# An antibody Fv against a DUF4176 protein

The target was a DUF4176 domain-containing protein from Clostridiaceae.

Target sequence: MELLPLGSIVILKGGFKKLMIIGRKIVQGENKEFYDYLGCLYPEGDIGEEYKFIFNNKDVDKIIFRGYEDEEDEAFKKAIDRIKDIDI

Starting Fv, numbered sequentially along each chain: VH: QVQLVQSGAEVKKPGASVKVSCKASGYSSANDYDHWVRQAPGQGLEWMGYILYKFDRKKYHQNFKDRVTMTRDTSISTAYMELSRLRSDDTAVYYCARSSFPQHPAFTADYWGQGTTVTVSS VL: DIVMSQSPSSLSASVGDRVTITCKSSQSLTRPGLTFILLAWYQQKPGKSPKLLIYWASNRASGVPDRFSGSGSGTDFTLTISSLQPEDFATYYCQQSVKGTTFGQGTKLEIK

All the structures and outcomes here were computed, and none was tested experimentally.

## CDR-H3 and CDR-L1

The first candidate carried heavy-chain Gln103→Glu, in CDR-H3, where the glutamine had just grazed target Gly14 and Phe16. Judged against the starting design, our initial template, the swap gave weaker predicted binding. No reliable pose emerged, so contacts could not explain it, though an added negative charge may have suited this acidic target poorly.

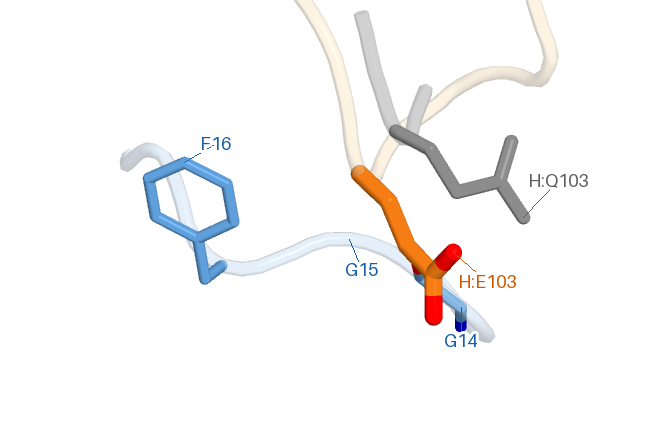
Heavy-chain Gln103→Glu is overlaid on the template's pose, with the old side chain gray, the new one orange, and target Gly14, Gly15 and Phe16 blue. Here and below, any dashes link polar atoms that lie close in one sampled model; the text goes by what most predictions agree on, which may be fewer bonds.

Next came heavy-chain Phe101→Trp with light-chain Thr35→Arg. The phenylalanine had rested on target Leu12, Leu19 and Phe53, while the threonine had hydrogen-bonded to target Lys17 and Glu44 and lain against Pro43. With both swaps in, the Fv was predicted to bind far more loosely. Its placement became uncertain. Either larger side chain might have crowded its site.

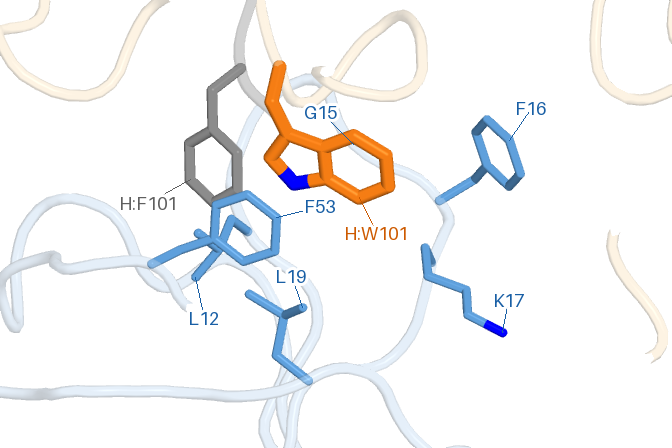
Heavy-chain Phe101→Trp is overlaid on the template's pose near target Leu12, Leu19 and Phe53.

Light-chain Thr35→Leu changed that same neighbor of target Lys17 and Glu44, alongside light-chain Asn59→Val, at a CDR-L2 position with no lasting contact. Were these adopted, the target was expected to be held far more weakly. The complex had no dependable pose, but leucine lacks a hydroxyl, so lost hydrogen bonds were a plausible cause.

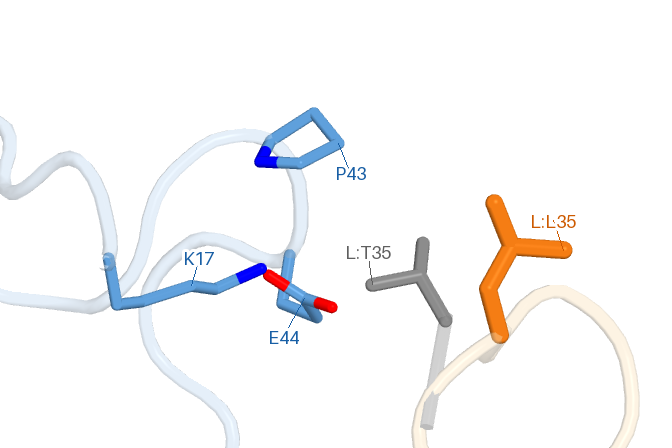
Light-chain Thr35→Leu is overlaid on the template's pose beside target Lys17, Pro43 and Glu44.

Heavy-chain Gln103→Lys returned to the glutamine that brushed target Gly14 and Phe16. Compared with the template, it improved predicted binding, and this candidate became the template. The lysine only skimmed target Gly14, Gly15 and Phe16, but heavy-chain Tyr33 and Tyr50 gained hydrogen bonds to target Glu50, the former to its backbone. The benefit may have come from a small change in seating, or from a more favorable overall charge.

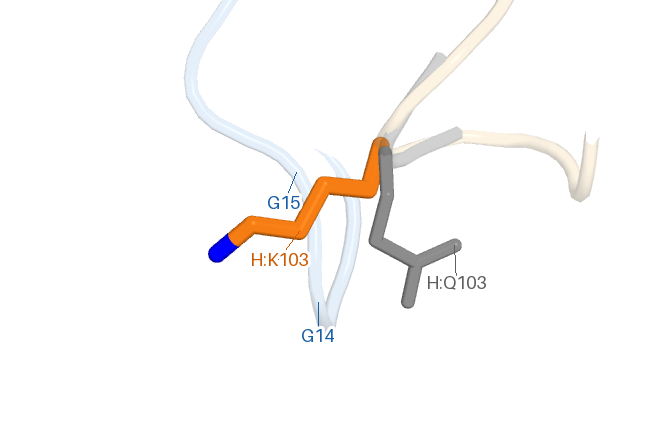
Heavy-chain Gln103→Lys is shown beside target Gly14 and Gly15.

Heavy-chain Pro102→Thr was then paired with light-chain Leu38→Arg. The proline had nestled against target Leu12, Gly14 and Gly15, and the leucine had scarcely reached target Tyr51. Once both were made, the modelled Fv bound more loosely.

The threonine kept target Leu12 and formed backbone hydrogen bonds with Gly15 and Phe16, while the arginine hydrogen-bonded to target Tyr51. However, heavy-chain Phe101 left target Leu12, heavy-chain Pro105 left target Phe53, and heavy-chain Tyr50 lost its bond to target Glu50. The new bonds apparently did not repay those losses.

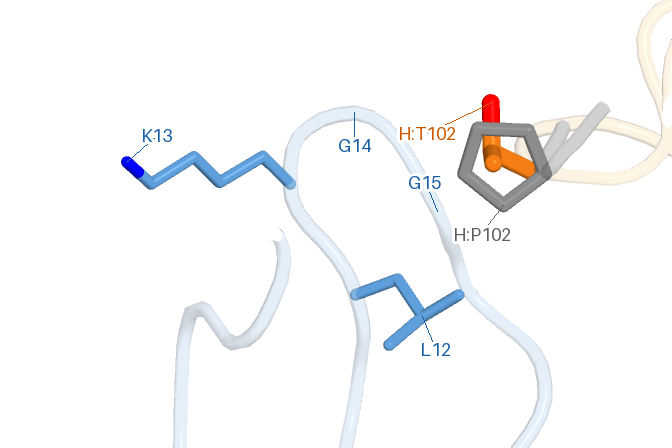
Heavy-chain Pro102→Thr is shown with target Leu12, Lys13, Gly14 and Gly15.

Another candidate combined heavy-chain Lys103→Tyr and Phe107→His. The lysine had skimmed the target's Gly14 loop, and the phenylalanine had leaned on target Glu50. Should this pair be adopted, the prediction ran, the target would be held more weakly. The tyrosine settled against target Gly14 and the histidine stayed on Glu50, so the contacts offered little explanation. Losing the positive charge may have mattered.

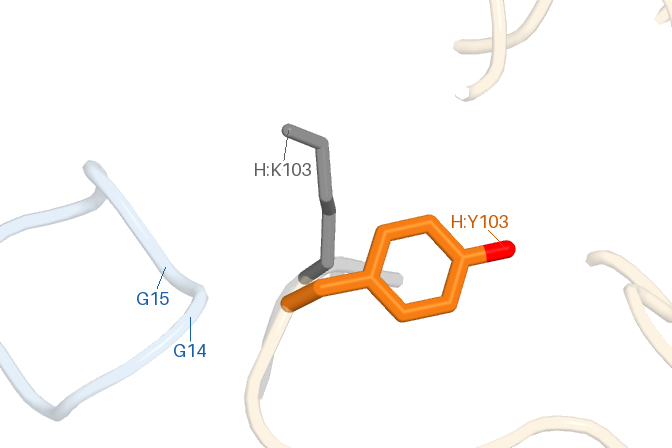
Heavy-chain Lys103→Tyr appears next to target Gly14 and Gly15.

Heavy-chain Arg57→Ile came with light-chain Thr35→Val. The arginine, in CDR-H2, had formed a salt bridge with target Glu49, and the threonine had bonded to target Lys17 and Glu44. Against the template, the pair greatly diminished predicted binding, and no trustworthy pose remained. Valine is about the size of threonine, which again suggested a need for the hydroxyl, although removing the salt bridge could also have contributed.

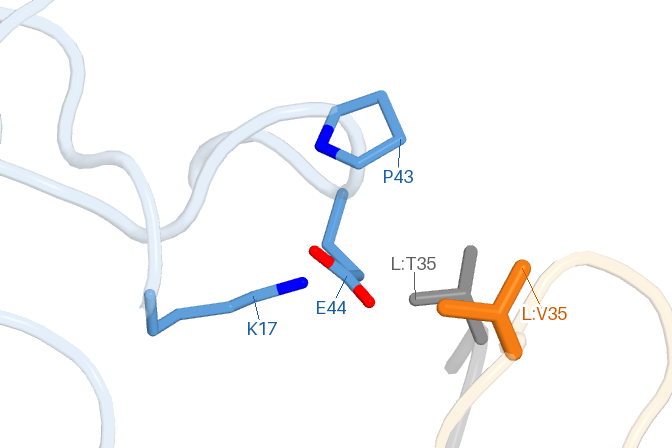
Light-chain Thr35→Val is overlaid on the template's pose near target Lys17, Pro43 and Glu44.

## Around target Ile54, Ile47 and Phe16

Heavy-chain Ala30→Pro was joined by light-chain Gly33→Asp. The alanine, in CDR-H1, had sat against target Tyr35 and Ile54, while the glycine, in CDR-L1, had lightly touched target Glu44 and Ile47. Once these were in place, the Fv was predicted to bind far more tightly, and both entered the template.

The proline kept alanine's partners, and the aspartate packed against target Ile47. Adding a proline and replacing a glycine both restrict a backbone, so the loops may have been steadied in their binding shapes. Neither swap was tried alone.

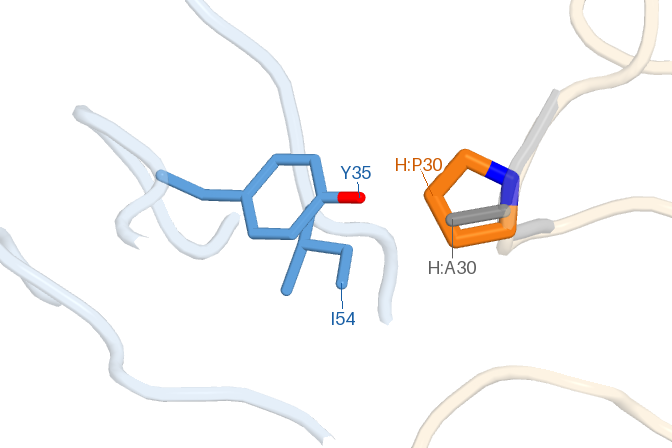
Heavy-chain Ala30→Pro is shown with target Tyr35 and Ile54.

Light-chain Tyr55→Gly changed a framework residue whose ring had lain against target Phe16. Were it adopted, the target was expected to be held more weakly. Glycine made no lasting contact, which suggested that this aromatic packing contributed even from outside the CDRs.

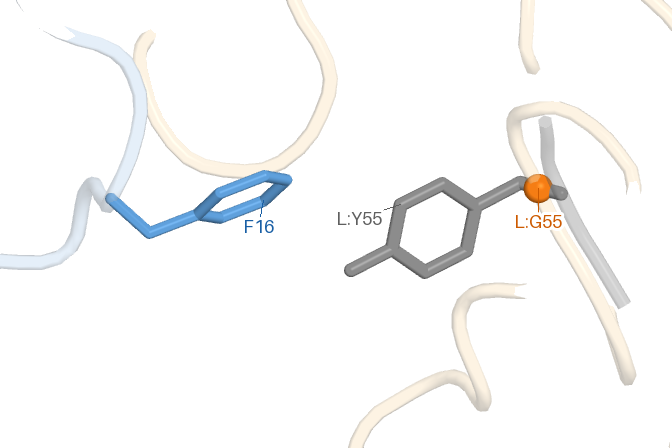
Light-chain Tyr55→Gly appears beside target Phe16.

## Around target Phe53 and Gln28

Heavy-chain Pro105→Glu replaced a CDR-H3 proline that had rested on target Phe53. Judged against the template, it reduced predicted binding. The glutamate found no steady partner, and heavy-chain Ala106 came away from target Tyr51. A flexible, charged side chain was probably a poor substitute for a rigid ring on an aromatic surface.

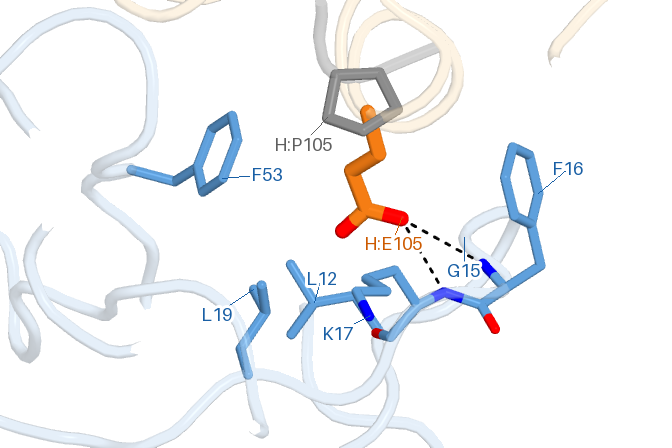
Heavy-chain Pro105→Glu is shown among target residues including Leu12, Lys17 and Phe53.

Heavy-chain Tyr53→Pro took us to CDR-H2, where the tyrosine's backbone had hydrogen-bonded to target Gln28. With this swap made, the modelled Fv bound more loosely. That bond disappeared, as did heavy-chain packing by Arg57 on target Glu49, Pro102 on target Gly14, and Ala106 on target Tyr51. Proline has no backbone amide hydrogen and permits few conformations, so it may have distorted the loop.

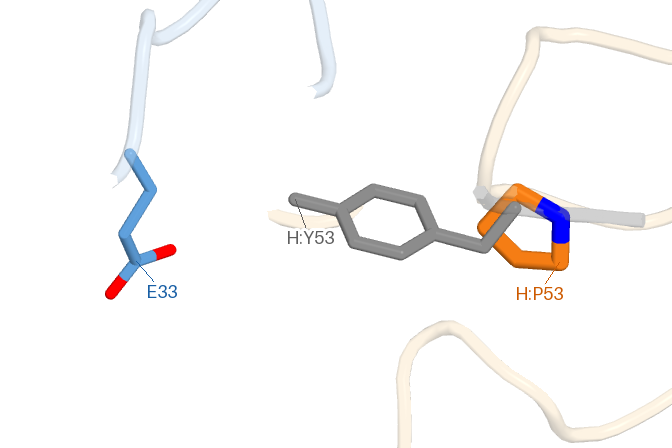
Heavy-chain Tyr53→Pro is shown near target Glu33.

Heavy-chain Tyr53→Lys altered the same partner of target Gln28, together with heavy-chain Lys59→Gly, whose lysine had grazed target Glu50. Were both adopted, the target was predicted to be held about equally tightly, so the template stayed.

The new lysine traded the bond to target Gln28 for a salt bridge with Glu33, and heavy-chain Lys103 settled onto target Phe16. Meanwhile, heavy-chain Tyr33, Tyr50 and Phe107 lost contacts with target Glu50. Gains and losses seemed to cancel.

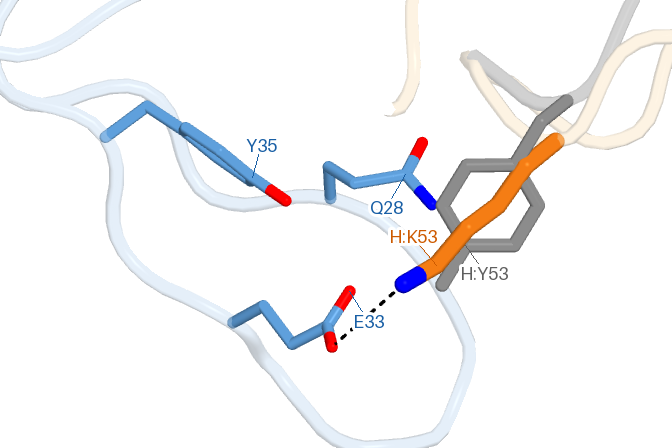
Heavy-chain Tyr53→Lys appears with target Gln28, Glu33 and Tyr35.

Heavy-chain Phe101→Tyr added a hydroxyl to the ring lying against target Leu12 and Phe53. Relative to the template, it diminished computed binding. The tyrosine kept both partners, and light-chain Arg31 even gained packing on target Tyr51, so the contacts did not explain the result. One possibility was the cost of burying a polar group in a greasy patch.

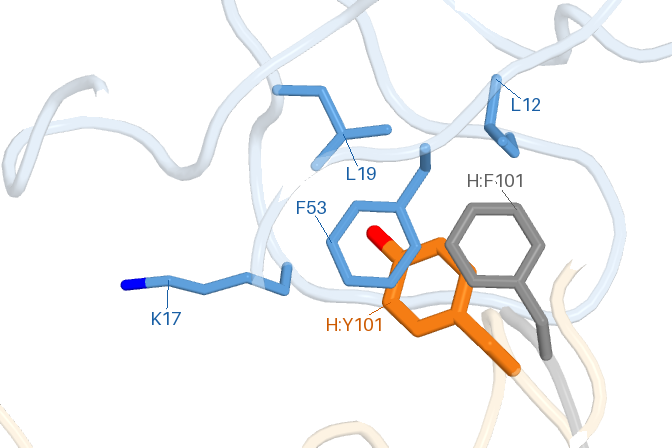
Heavy-chain Phe101→Tyr is shown with target Leu12, Lys17, Leu19 and Phe53.

Heavy-chain Leu52→Val and Tyr53→Leu changed adjacent CDR-H2 residues. The first had made no steady contact, and the second had supplied the backbone bond to target Gln28. Once both were introduced, the Fv was predicted to bind more tightly, and this became the template.

The valine stayed clear of the target, and the new leucine kept the backbone bond. Heavy-chain Lys54 gained hydrogen bonds to the backbone of target Glu49 and Glu50, and heavy-chain Phe55 reached target Lys52, although some other contacts with target Glu49 and Tyr51 lapsed. Together, the smaller side chains may have let the loop sit closer.

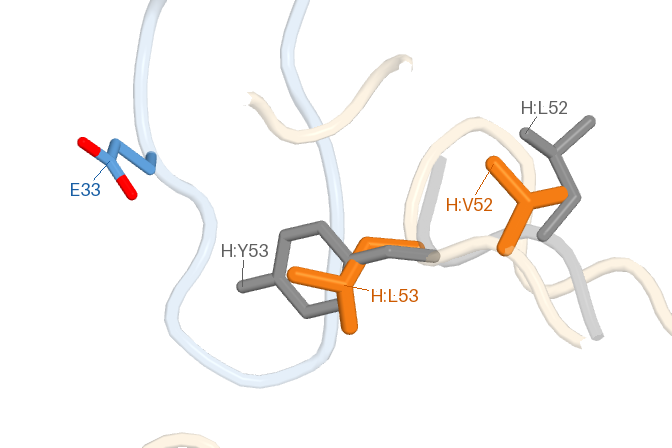
Heavy-chain Leu52→Val and Tyr53→Leu are shown near target Glu33.

## Around target Glu50, Ile47 and Phe16

Heavy-chain Phe107→His was next combined with light-chain Asp33→Gln. The old residues had leaned on target Glu50 and Ile47, respectively. Judged against the template, the pair left predicted binding about the same and was not carried forward. Both contacts persisted, and the histidine added a hydrogen bond to target Glu50. Both positions appeared tolerant, hinting that heavy-chain Lys103→Tyr had caused the earlier decline seen with this histidine.

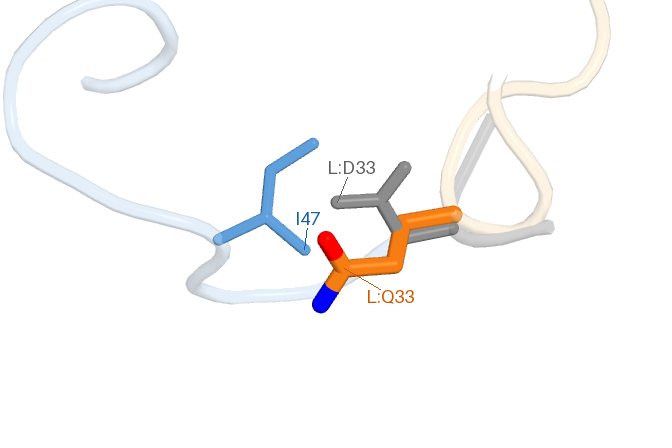
Light-chain Asp33→Gln appears beside target Ile47.

Light-chain Tyr55→Arg came with light-chain Asn59→Met. The tyrosine had pressed against target Phe16, which the asparagine only brushed. Were these adopted, the target was expected to be held more weakly. The methionine packed against target Phe16, but the arginine found no stable partner. Despite gains elsewhere, light-chain Trp56 left target Lys17 and heavy-chain Pro102 left target Gly14. As with glycine at this position, the missing tyrosine ring was the likely cause.

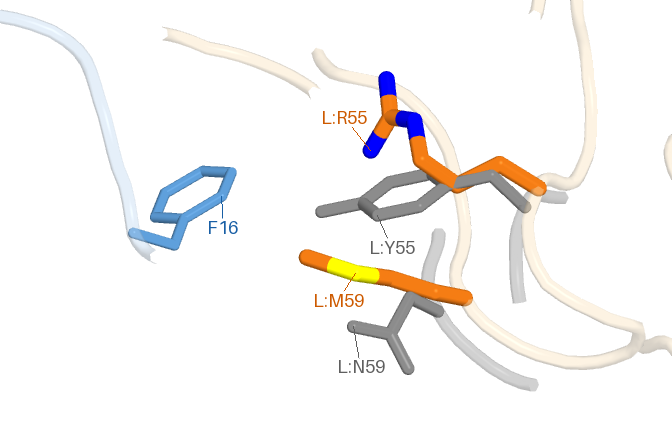
Light-chain Tyr55→Arg and Asn59→Met are shown with target Phe16.

## The whole interface

The best design carried heavy-chain Ala30→Pro, Leu52→Val, Tyr53→Leu and Gln103→Lys, plus light-chain Gly33→Asp. Its predicted binding was far better than the starting design's.

Its sequence: VH: QVQLVQSGAEVKKPGASVKVSCKASGYSSPNDYDHWVRQAPGQGLEWMGYIVLKFDRKKYHQNFKDRVTMTRDTSISTAYMELSRLRSDDTAVYYCARSSFPKHPAFTADYWGQGTTVTVSS VL: DIVMSQSPSSLSASVGDRVTITCKSSQSLTRPDLTFILLAWYQQKPGKSPKLLIYWASNRASGVPDRFSGSGSGTDFTLTISSLQPEDFATYYCQQSVKGTTFGQGTKLEIK

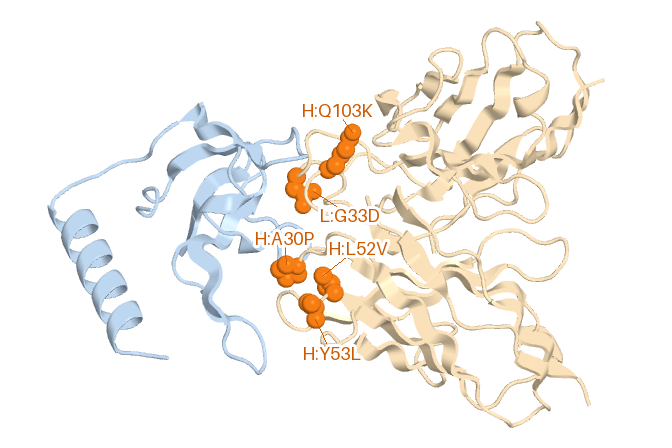
The final complex is shown with the target pale blue, the binder pale orange, and side chains that differ from the start as orange spheres.

So what did this target want? The predictions favored nonpolar rings on its hydrophobic surfaces: heavy-chain Phe101, Pro102 and Pro105 over target Leu12 and Phe53, and heavy-chain Pro30 and Phe55 around target Ile54. They also favored aromatic light-chain Tyr55 and Trp56 against target Phe16.

Among polar contacts, they favored a small hydroxyl-bearing residue, light-chain Thr35, facing target Lys17 and Glu44. Every candidate that replaced it fared far worse, though each carried a second swap. Heavy-chain Tyr33, Tyr50, Lys54 and Arg57 offered hydrogen bonds and positive charge to the target's Glu49 and Glu50 loop.

Lysine was preferred at heavy-chain 103, valine and leucine together at heavy-chain 52 and 53, and a side chain that could reach target Ile47 at light-chain 33. The predictions argued against glutamate at heavy-chain 103 or 105, proline at heavy-chain 53, a larger or more polar ring at heavy-chain 101, and giving up hydrophobic packing merely to add hydrogen bonds.